Target: Hemerythrin-like domain-containing protein, from Pseudomonadota: MTTTQASTSARSSKTKAGSKAGRRNARAAAKPADAIKLLKDDHRQVKAWFKEYESLEEDAKKQAMAEQICLALTVHTQIEEEVFYPAIRKAIDDDDMLDEAEVEHASAKQLIAEIRAMKAGERLFDAKVTVLGEYIAHHVEEEETEMFPEAREAKVDLKALGAQMAERKAELMARARPN
Starting nanobody, numbered sequentially along the chain: QVQLVESGGGLVQAGGSLRLSCAVSGRTSSIFNAGWFRQAPGKEREFVATILWFGSTALYADSVKGRFTISRDTAKNMVFLQMNSLKIEDTALYYCAVGNKLNILGFENPANISYWGQGTQVTVSS

Predicted complex (target, then binder):
Amino acid sequence: MTTTQASTSARSSKTKAGSKAGRRNARAAAKPADAIKLLKDDHRQVKAWFKEYESLEEDAKKQAMAEQICLALTVHTQIEEEVFYPAIRKAIDDDDMLDEAEVEHASAKQLIAEIRAMKAGERLFDAKVTVLGEYIAHHVEEEETEMFPEAREAKVDLKALGAQMAERKAELMARARPN
Amino acid sequence: QVQLVESGGGLVQAGGSLRLSCAVSGRTSSIFNAGWFRQAPGKEREFVATILWFGSTALYADSVKGRFTISRDTAKNMVFLQMNSLKIEDTALYYCAVGNKLNILGFENPANISYWGQGTQVTVSS
Repeated sequence: MTTTQASTSARSSKTKAGSKAGRRNARAAAKPADAIKLLKDDHRQVKAWFKEYESLEEDAKKQAMAEQICLALTVHTQIEEEVFYPAIRKAIDDDDMLDEAEVEHASAKQLIAEIRAMKAGERLFDAKVTVLGEYIAHHVEEEETEMFPEAREAKVDLKALGAQMAERKAELMARARPN
Repeated sequence: QVQLVESGGGLVQAGGSLRLSCAVSGRTSSIFNAGWFRQAPGKEREFVATILWFGSTALYADSVKGRFTISRDTAKNMVFLQMNSLKIEDTALYYCAVGNKLNILGFENPANISYWGQGTQVTVSS
């Protein structure tokens, strides 16, 4: 189980509030500042959820975790396609890399749609979640080892892009939950 | 920035039913999970049920499975708890709760809750 995510959240909230004026200013300004950090944080969270899924036995929990993963991936791939990839495509002369990423997104979206149309406990449900996790792990590895380093070397304003992506993410989550 | 107001509590005989409601107002676009907790006198606040705000999947505490049903109306920003086959041990102050992070399995931990209602009392008598 990837309790690392839970343990970090459990430890982060409490003990350091008292003497934090200077650190609060610095930490508030630094917390997920650029586009790549925002995407890597999403990657880490989703990877942790896929790992946690492996230890789930109850169909209700499997269903809930799979629904959560699929929602998060849907929003994540959409902000990449609408905001991140267009900006990177303009800055990096490597259309093949971006084209490959888009094909990988399409494959993941197809599997997400299939999983969302099923109930946990159906014969292929666990297998499809496992294969989705493998697709995502491969996609993430290529982004983090190839695309993101090139984006950092390019003249992309990653902080401005991150702010735009965070705003778009909030809009997409609001649409998924009308009112 | 989010306010929760529960209603529908009251006195009911064992075996009876109640429906709790929770009106959610304020910055509702930041809600990802909703649910109910309860606290009996002298006991810790305990998880009852949760649901993804835009999903259909709900999770329940073992003690209420098959008797309680959580639902929500996202258009009206309402969360509901239908409580059937009530038992004396269901007597508690029931709290509406919401989380602003996508974390349905972690909702059982009160430390992960972003906003709480004031609670509505449910008293089950023999």

Structures and changes in binding alike are computed, judged by a structure prediction model's view of the interface; nothing here is measured in the lab.

Problem. The first trial makes four mutations in the incumbent, the starting nanobody: S29D and F32Y in CDR1, L102A and L105Y in CDR3. S29 only grazes the target's A174 and R177, and F32 packs against M173. L102 sits among W49, Q68, L71 and A72, while L105 nestles against L56, K61 and M65. Do the four together help?

Solution. No: the variant is predicted to diminish binding greatly, and the incumbent stays. The model finds no placement it trusts, so there are no new contacts to read. A likely contributor is L102A, which removes most of a greasy side chain from a largely greasy site, but the four mutations are not separated.

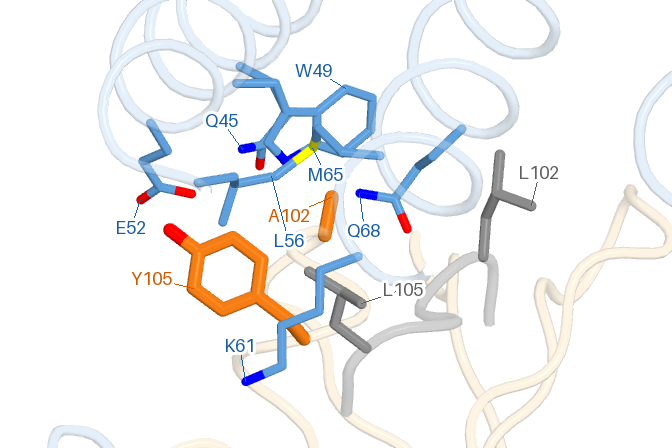
L105Y and L102A near target residues including W49, L56, K61, M65 and Q68; old side chains are gray, new ones orange and target residues blue. Each close-up shows one of several predicted models, with close polar atoms joined by dashes; some don't hold up in repeat predictions, and the text doesn't count them.

Problem. I31W changes one CDR1 residue of the incumbent. I31 has no steady contact with the target. Does a large aromatic side chain find something useful to touch?

Solution. The variant is less likely to bind, by the model, and is set aside. W31 does reach the target's R177, and the binder's T74 now packs on P178, but the whole pose shifts. Perhaps the bulk of tryptophan forces that shift, at a cost the new contacts do not repay.

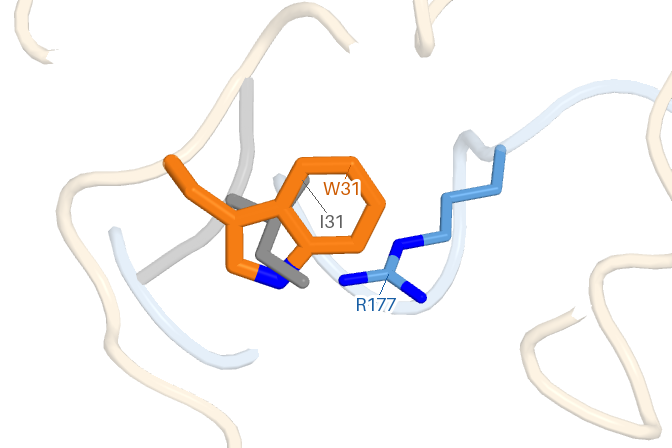
I31W beside the target's R177, with the old binder laid onto the new pose.

Problem. Four CDR2 mutations enter the incumbent together: L52F, F54Y, S56T and T57S. L52 packs on the target's E67, and F54 on A176 and R177. S56 gives E67 a backbone hydrogen bond. T57 packs on Q63 and A64 and bonds to E67 through both backbone and side chain. What does the set do?

Solution. It is predicted to boost binding, and all four mutations carry forward. F52 now spans E67, Q68 and L71. Y54 covers L71, M173, A176 and R177, and its side chain bonds to the backbone of M173. S57 keeps both bonds to E67 but touches only A64, and T56 merely brushes E67. The broader aromatic contact may explain the gain, though no single mutation can claim it.

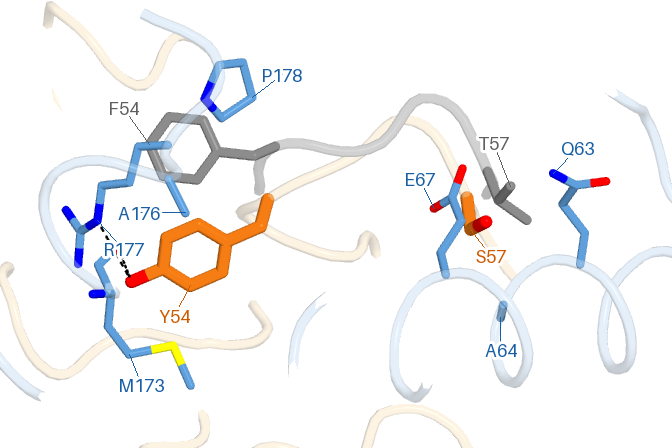
F54Y and T57S near target residues including A64, E67, M173, A176 and R177.

Problem. S114D adds a negative charge to the incumbent's CDR3 at a position with no steady target contact. Does the charge matter?

Solution. It is predicted to be harmless, with binding about the same, so the incumbent keeps S114. D114 has no steady target contact either, which fits the flat result.

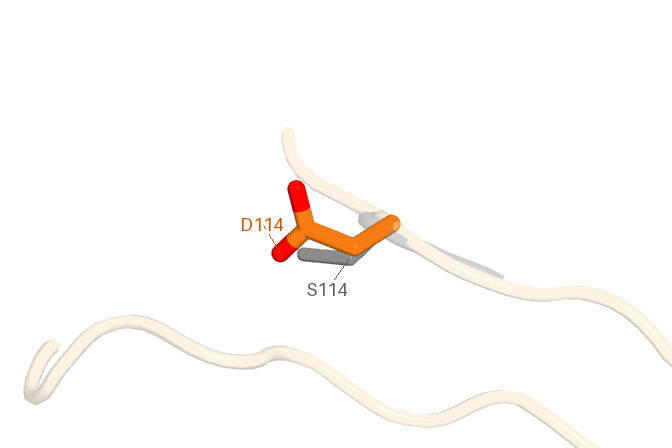
S114D, with no target residue close enough to be drawn.

Problem. W53R in CDR2 joins L105W in CDR3. The incumbent's W53 has no steady target contact, whereas L105 packs on L56, K61 and M65. Can the site take both?

Solution. Predicted affinity decreases sharply, and the incumbent stands. No reliable pose emerges, so the new contacts are unknown. Tryptophan is much larger than leucine and may crowd the space L105 fills, but W53R could be to blame as well.

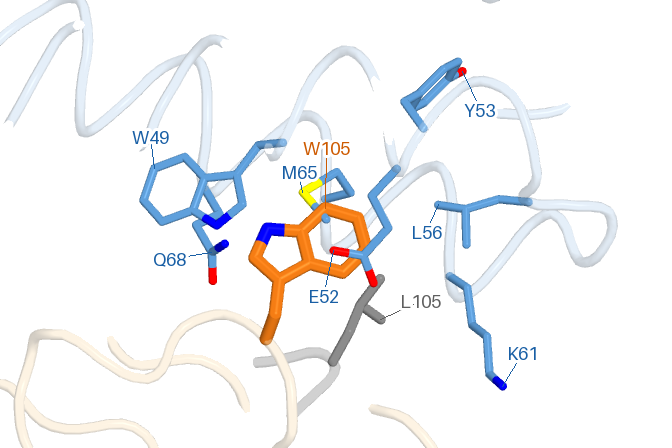
L105W near target residues including W49, L56, K61, M65 and Q68, laid onto the earlier design's pose.

Problem. Four mutations come together: T28K in CDR1, and W53M, Y54S and L59A in CDR2. In the incumbent, T28 and W53 lack steady contacts. Y54 packs on L71, M173, A176 and R177 and bonds to the backbone of M173, while L59 packs on A60, K61 and A64. How does the binder fare?

Solution. The set is expected to hurt binding badly, and none of it is kept. The model cannot place the variant with confidence. Y54S and L59A both swap a large contact surface for a small one, a plausible reason for the loss, although the trial does not divide the blame.

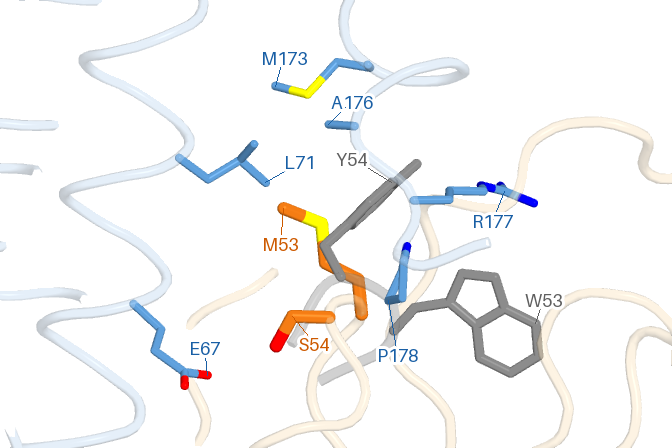
Y54S and W53M near target residues including E67, L71, M173, A176 and R177, laid onto the earlier design's pose.

Problem. I31V in CDR1, F52L and Y54F in CDR2, and L105F in CDR3 are all conservative mutations. The incumbent's I31 touches nothing steadily. F52 packs on E67, Q68 and L71, Y54 holds its contacts around M173, and L105 packs on L56, K61 and M65. Is gentle change safe?

Solution. Not here: the variant is predicted to be harmful, though less drastically than the last, and the incumbent stays. L52 touches only E67, F54 only A176, and F105 loses L56. V31 still has no steady contact. The pose shifts, bringing T74 onto P178. The thinner contact of L52 may contribute, but the mutations are not separated.

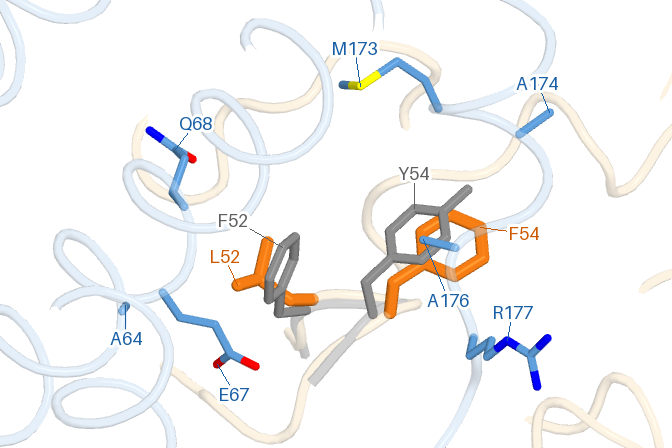
Y54F and F52L near target residues including A64, E67, Q68, M173 and A176.

Problem. F52Y adds a single hydroxyl group to the incumbent's CDR2 phenylalanine, which packs on E67, Q68 and L71. Is the ring all that counts?

Solution. Apparently not, since this lone mutation is predicted to diminish binding greatly and is dropped. Y52 still packs on E67 and L71 but no longer on Q68, and the binder's D62 now lies near the target's E58, a like charge. The added polar group may sit poorly where the plain ring packs; the contact changes look small for so large a loss.

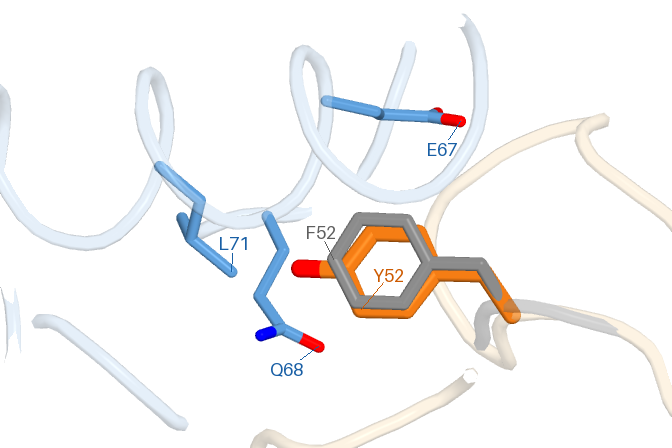
F52Y beside the target's E67, Q68 and L71.

Problem. Y54F does the reverse in CDR2, removing a hydroxyl. The incumbent's Y54 packs on L71, M173, A176 and R177, and its side chain bonds to the backbone of M173. How much is that bond worth?

Solution. Little, by the model: predicted affinity is essentially unchanged, and the incumbent keeps Y54. F54 packs on L71 and A176 without the hydrogen bond. The aromatic ring probably matters more here than the hydroxyl.

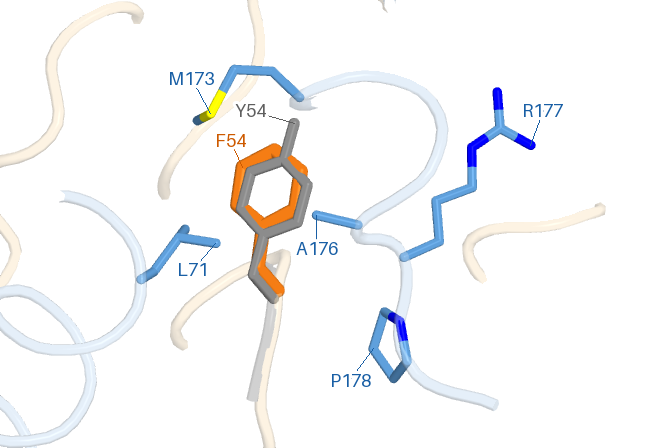
Y54F near target residues including L71, M173, A176 and R177.

Problem. N103D and S114D place two negative charges in the incumbent's CDR3. N103 gives Q68 a backbone hydrogen bond, and S114 has no steady target contact. What do the two do together?

Solution. The pair is more likely to bind, by the model, and both mutations join the incumbent. D103 keeps its backbone bond to Q68, and D114 forms a salt bridge with the target's R23. Elsewhere, T56 bonds to E67 through its side chain, and T74's side chain bonds to the backbone of P178. The opposite charges of D114 and R23 may help, but S114D alone changed nothing, so the gain seems to need N103D, whose own contact is unchanged.

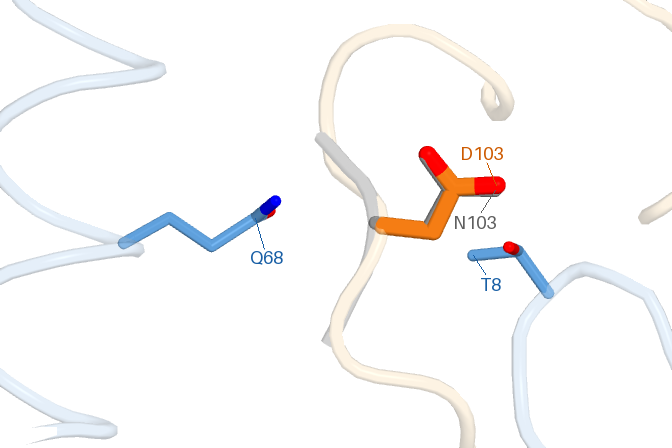
N103D near the target's T8 and Q68.

Problem. F32Q replaces an aromatic residue in the incumbent's CDR1 with a polar one. F32 packs on M173. Is that a fair trade?

Solution. It is predicted to be helpful, so Q32 is carried forward. Q32 still packs on M173 and adds a side-chain hydrogen bond to that residue's backbone. As the pose shifts, Y54 bonds to the backbone of A174 and packs on it, and F52 gains A64 but loses L71. T28's backbone bond to R177 and W53's packing there also disappear. Glutamine's ability to pack and bond at once is a likely reason.

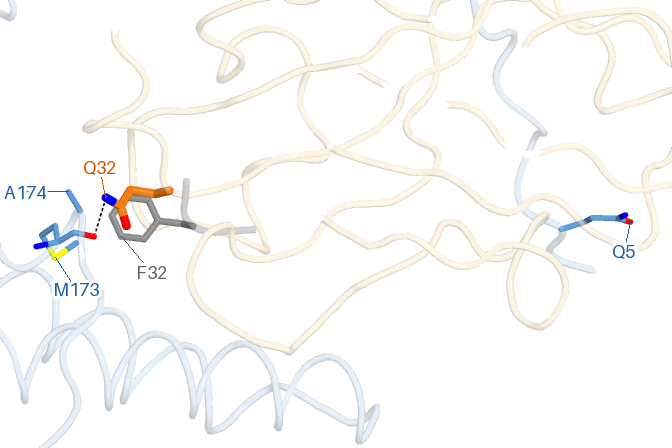
F32Q near the target's Q5, M173 and A174.

Problem. Y54E in CDR2 accompanies L102I, I104F and D114H in CDR3. In the shifted incumbent, Y54 packs on A174 and A176 and bonds to the backbone of A174. L102 packs on W49, Q68, L71, A72 and M173. I104 packs on A64 and gives Q68 a backbone bond, while D114 has no steady contact. Does the interface absorb all four?

Solution. Predicted affinity decreases greatly, and the incumbent is retained. E54 has no steady contact, I102 loses Q68 and L71, F104 keeps both of its contacts, and H114 still has none. The pose moves: F52 regains L71 but leaves A64, Q32 no longer packs on M173, and L59 loses A64. Replacing an aromatic ring with a charged chain at 54 may be one cause among several.

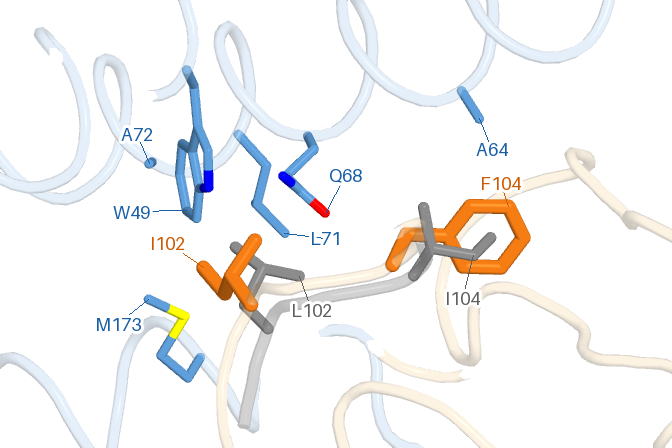
L102I and I104F near target residues including W49, A64, Q68, L71 and M173.

Problem. S57R puts a long, positive side chain into the incumbent's CDR2. S57 packs on A64 and bonds to E67 through both backbone and side chain. Does opposite charge win out?

Solution. No, this single mutation is expected to hurt binding severely and is rejected. R57 does form a salt bridge with E67 and packs on Q63 and A64, and the binder's E108 pairs with K61. Yet the pose shifts, and the backbone bonds from 56 and 57 to E67 are lost. Arginine is probably too large for a place that suits serine.

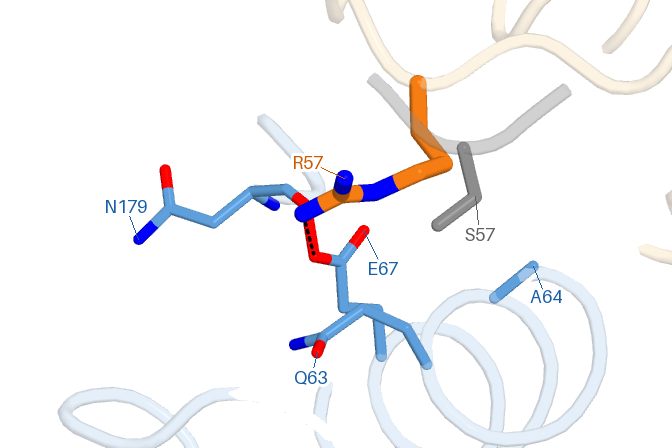
S57R near the target's Q63, A64, E67 and N179.

Problem. G55S in CDR2 is combined with D103L, I104L and L105Y in CDR3. The incumbent's G55 and D103 have only slight contact with E67 and Q68 respectively. I104 packs on A64 and bonds to Q68 through its backbone, and L105 packs on L56, K61 and M65. What follows?

Solution. The variant is far less likely to bind, by the model, and the incumbent stays. With no dependable pose, its contacts cannot be described. L105Y adds size and a polar group to a snug, greasy contact, which may hurt, but the other three mutations remain suspects.

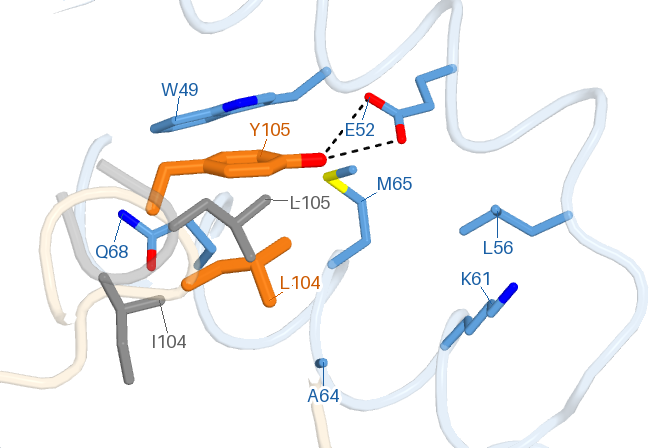
L105Y and I104L near target residues including L56, K61, A64, M65 and Q68.

Problem. Q32M in CDR1 joins T56H, S57A and L59D in CDR2. In the incumbent, Q32 packs on M173 and bonds to its backbone, T56 gives E67 a backbone bond, S57 bonds to E67 twice, and L59 packs on A60, K61 and A64. Which contacts survive?

Solution. Many do, yet the set is predicted to be very harmful and is discarded. M32 packs on M173 without the hydrogen bond. H56 and A57 keep their backbone bonds to E67, but A57 lacks the side-chain one. D59 pairs with K61 while lying near E58, a like charge. The pose shifts, costing Y54 its contacts with A174, though F52 gains L71 in place of A64, I104 gains Q68 and L105 gains A64. Lost side-chain hydrogen bonds may contribute; the trial does not isolate them.

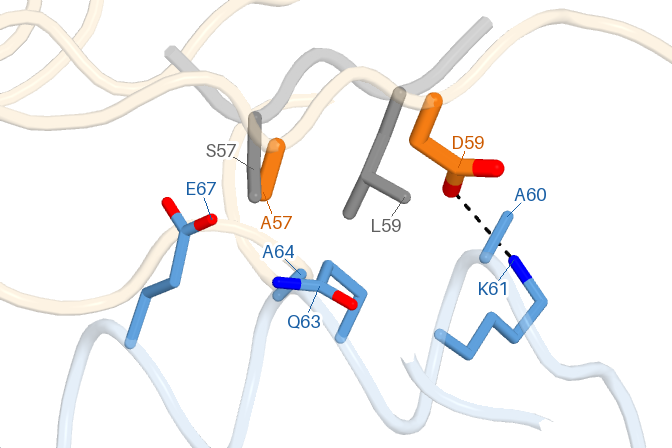
S57A and L59D near the target's A60, K61, Q63, A64 and E67.

Problem. Y54F returns, now in the incumbent that carries Q32, D103 and D114. Here Y54 packs on A174 and A176, and its side chain bonds to the backbone of A174. Does the new setting make the hydroxyl count?

Solution. Binding is again predicted to hold about level, and the incumbent keeps Y54. F54 packs on A174, R175 and A176 as the pose shifts slightly in its contacts. The ring's packing probably makes up for the lost bond.

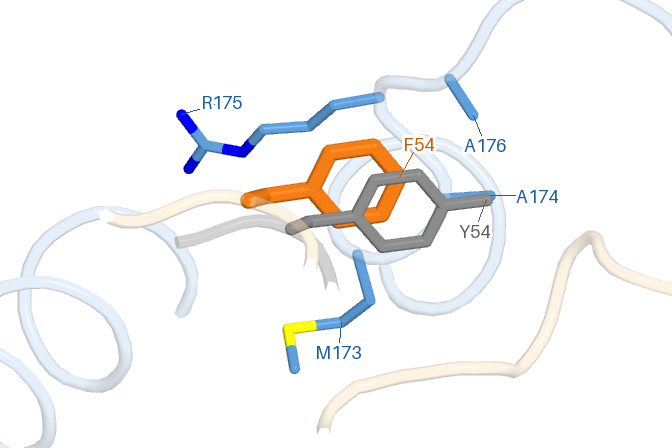
Y54F near the target's M173, A174, R175 and A176.

Problem. G55N and S57A in CDR2 come with D103S and Y115P in CDR3. The incumbent's G55 and D103 barely meet the target, S57 packs on A64 and bonds twice to E67, and Y115 has no steady contact. Can these mutations be tolerated together?

Solution. The combination is predicted to diminish binding greatly, and the incumbent survives. No trustworthy pose is found. S57A removes a side chain able to bond to E67, and proline may stiffen the loop at 115, but the contacts cannot say which mutation matters most.

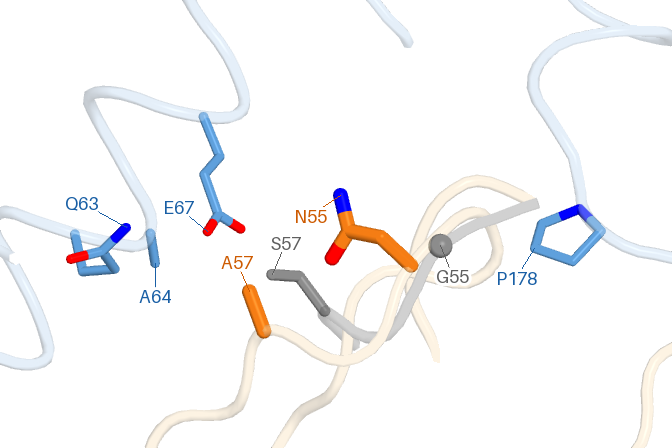
S57A and G55N near the target's Q63, A64, E67 and P178.

The last incumbent is the best design overall, predicted to bind far better than the start. It carries F32Q, L52F, F54Y, S56T, T57S, N103D and S114D: QVQLVESGGGLVQAGGSLRLSCAVSGRTSSIQNAGWFRQAPGKEREFVATIFWYGTSALYADSVKGRFTISRDTAKNMVFLQMNSLKIEDTALYYCAVGNKLDILGFENPANIDYWGQGTQVTVSS

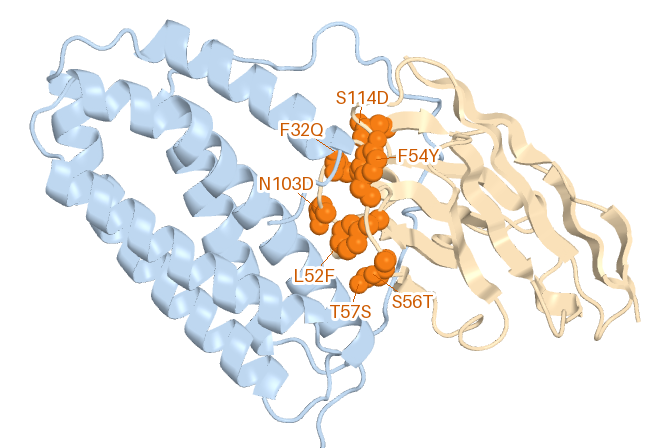
The whole final complex, with the target in pale blue, the binder in pale orange and the side chains that differ from the start as orange spheres.

What does this target want from a binder? The predictions favor a greasy core edged with well-placed polar contacts. In CDR3, L102, I104 and L105 fill the surface around W49, L56, A64, M65 and L71. Every trial that changes them fares worse, always in company, so keeping them is prudent rather than proven. L59 in CDR2 deserves the same caution.

At 52, the predictions favor phenylalanine; tyrosine alone is costly. At 54, an aromatic ring suffices, since tyrosine and phenylalanine perform alike, while serine and glutamate appear only in failing sets. At 57, a small side chain with a hydroxyl suits E67. Arginine alone does great predicted harm despite its salt bridge, and alanine appears only in sets that fare badly. At 32, glutamine improves on phenylalanine by both packing on M173 and bonding to its backbone.

Aspartate at 103 and 114 helps as a pair, with the share of each unsettled. What the predictions advise against is bulk at 31 or 57, a polar group added to the ring at 52, and trust in a new contact for its own sake: several variants gain salt bridges or packing and are still predicted to bind worse.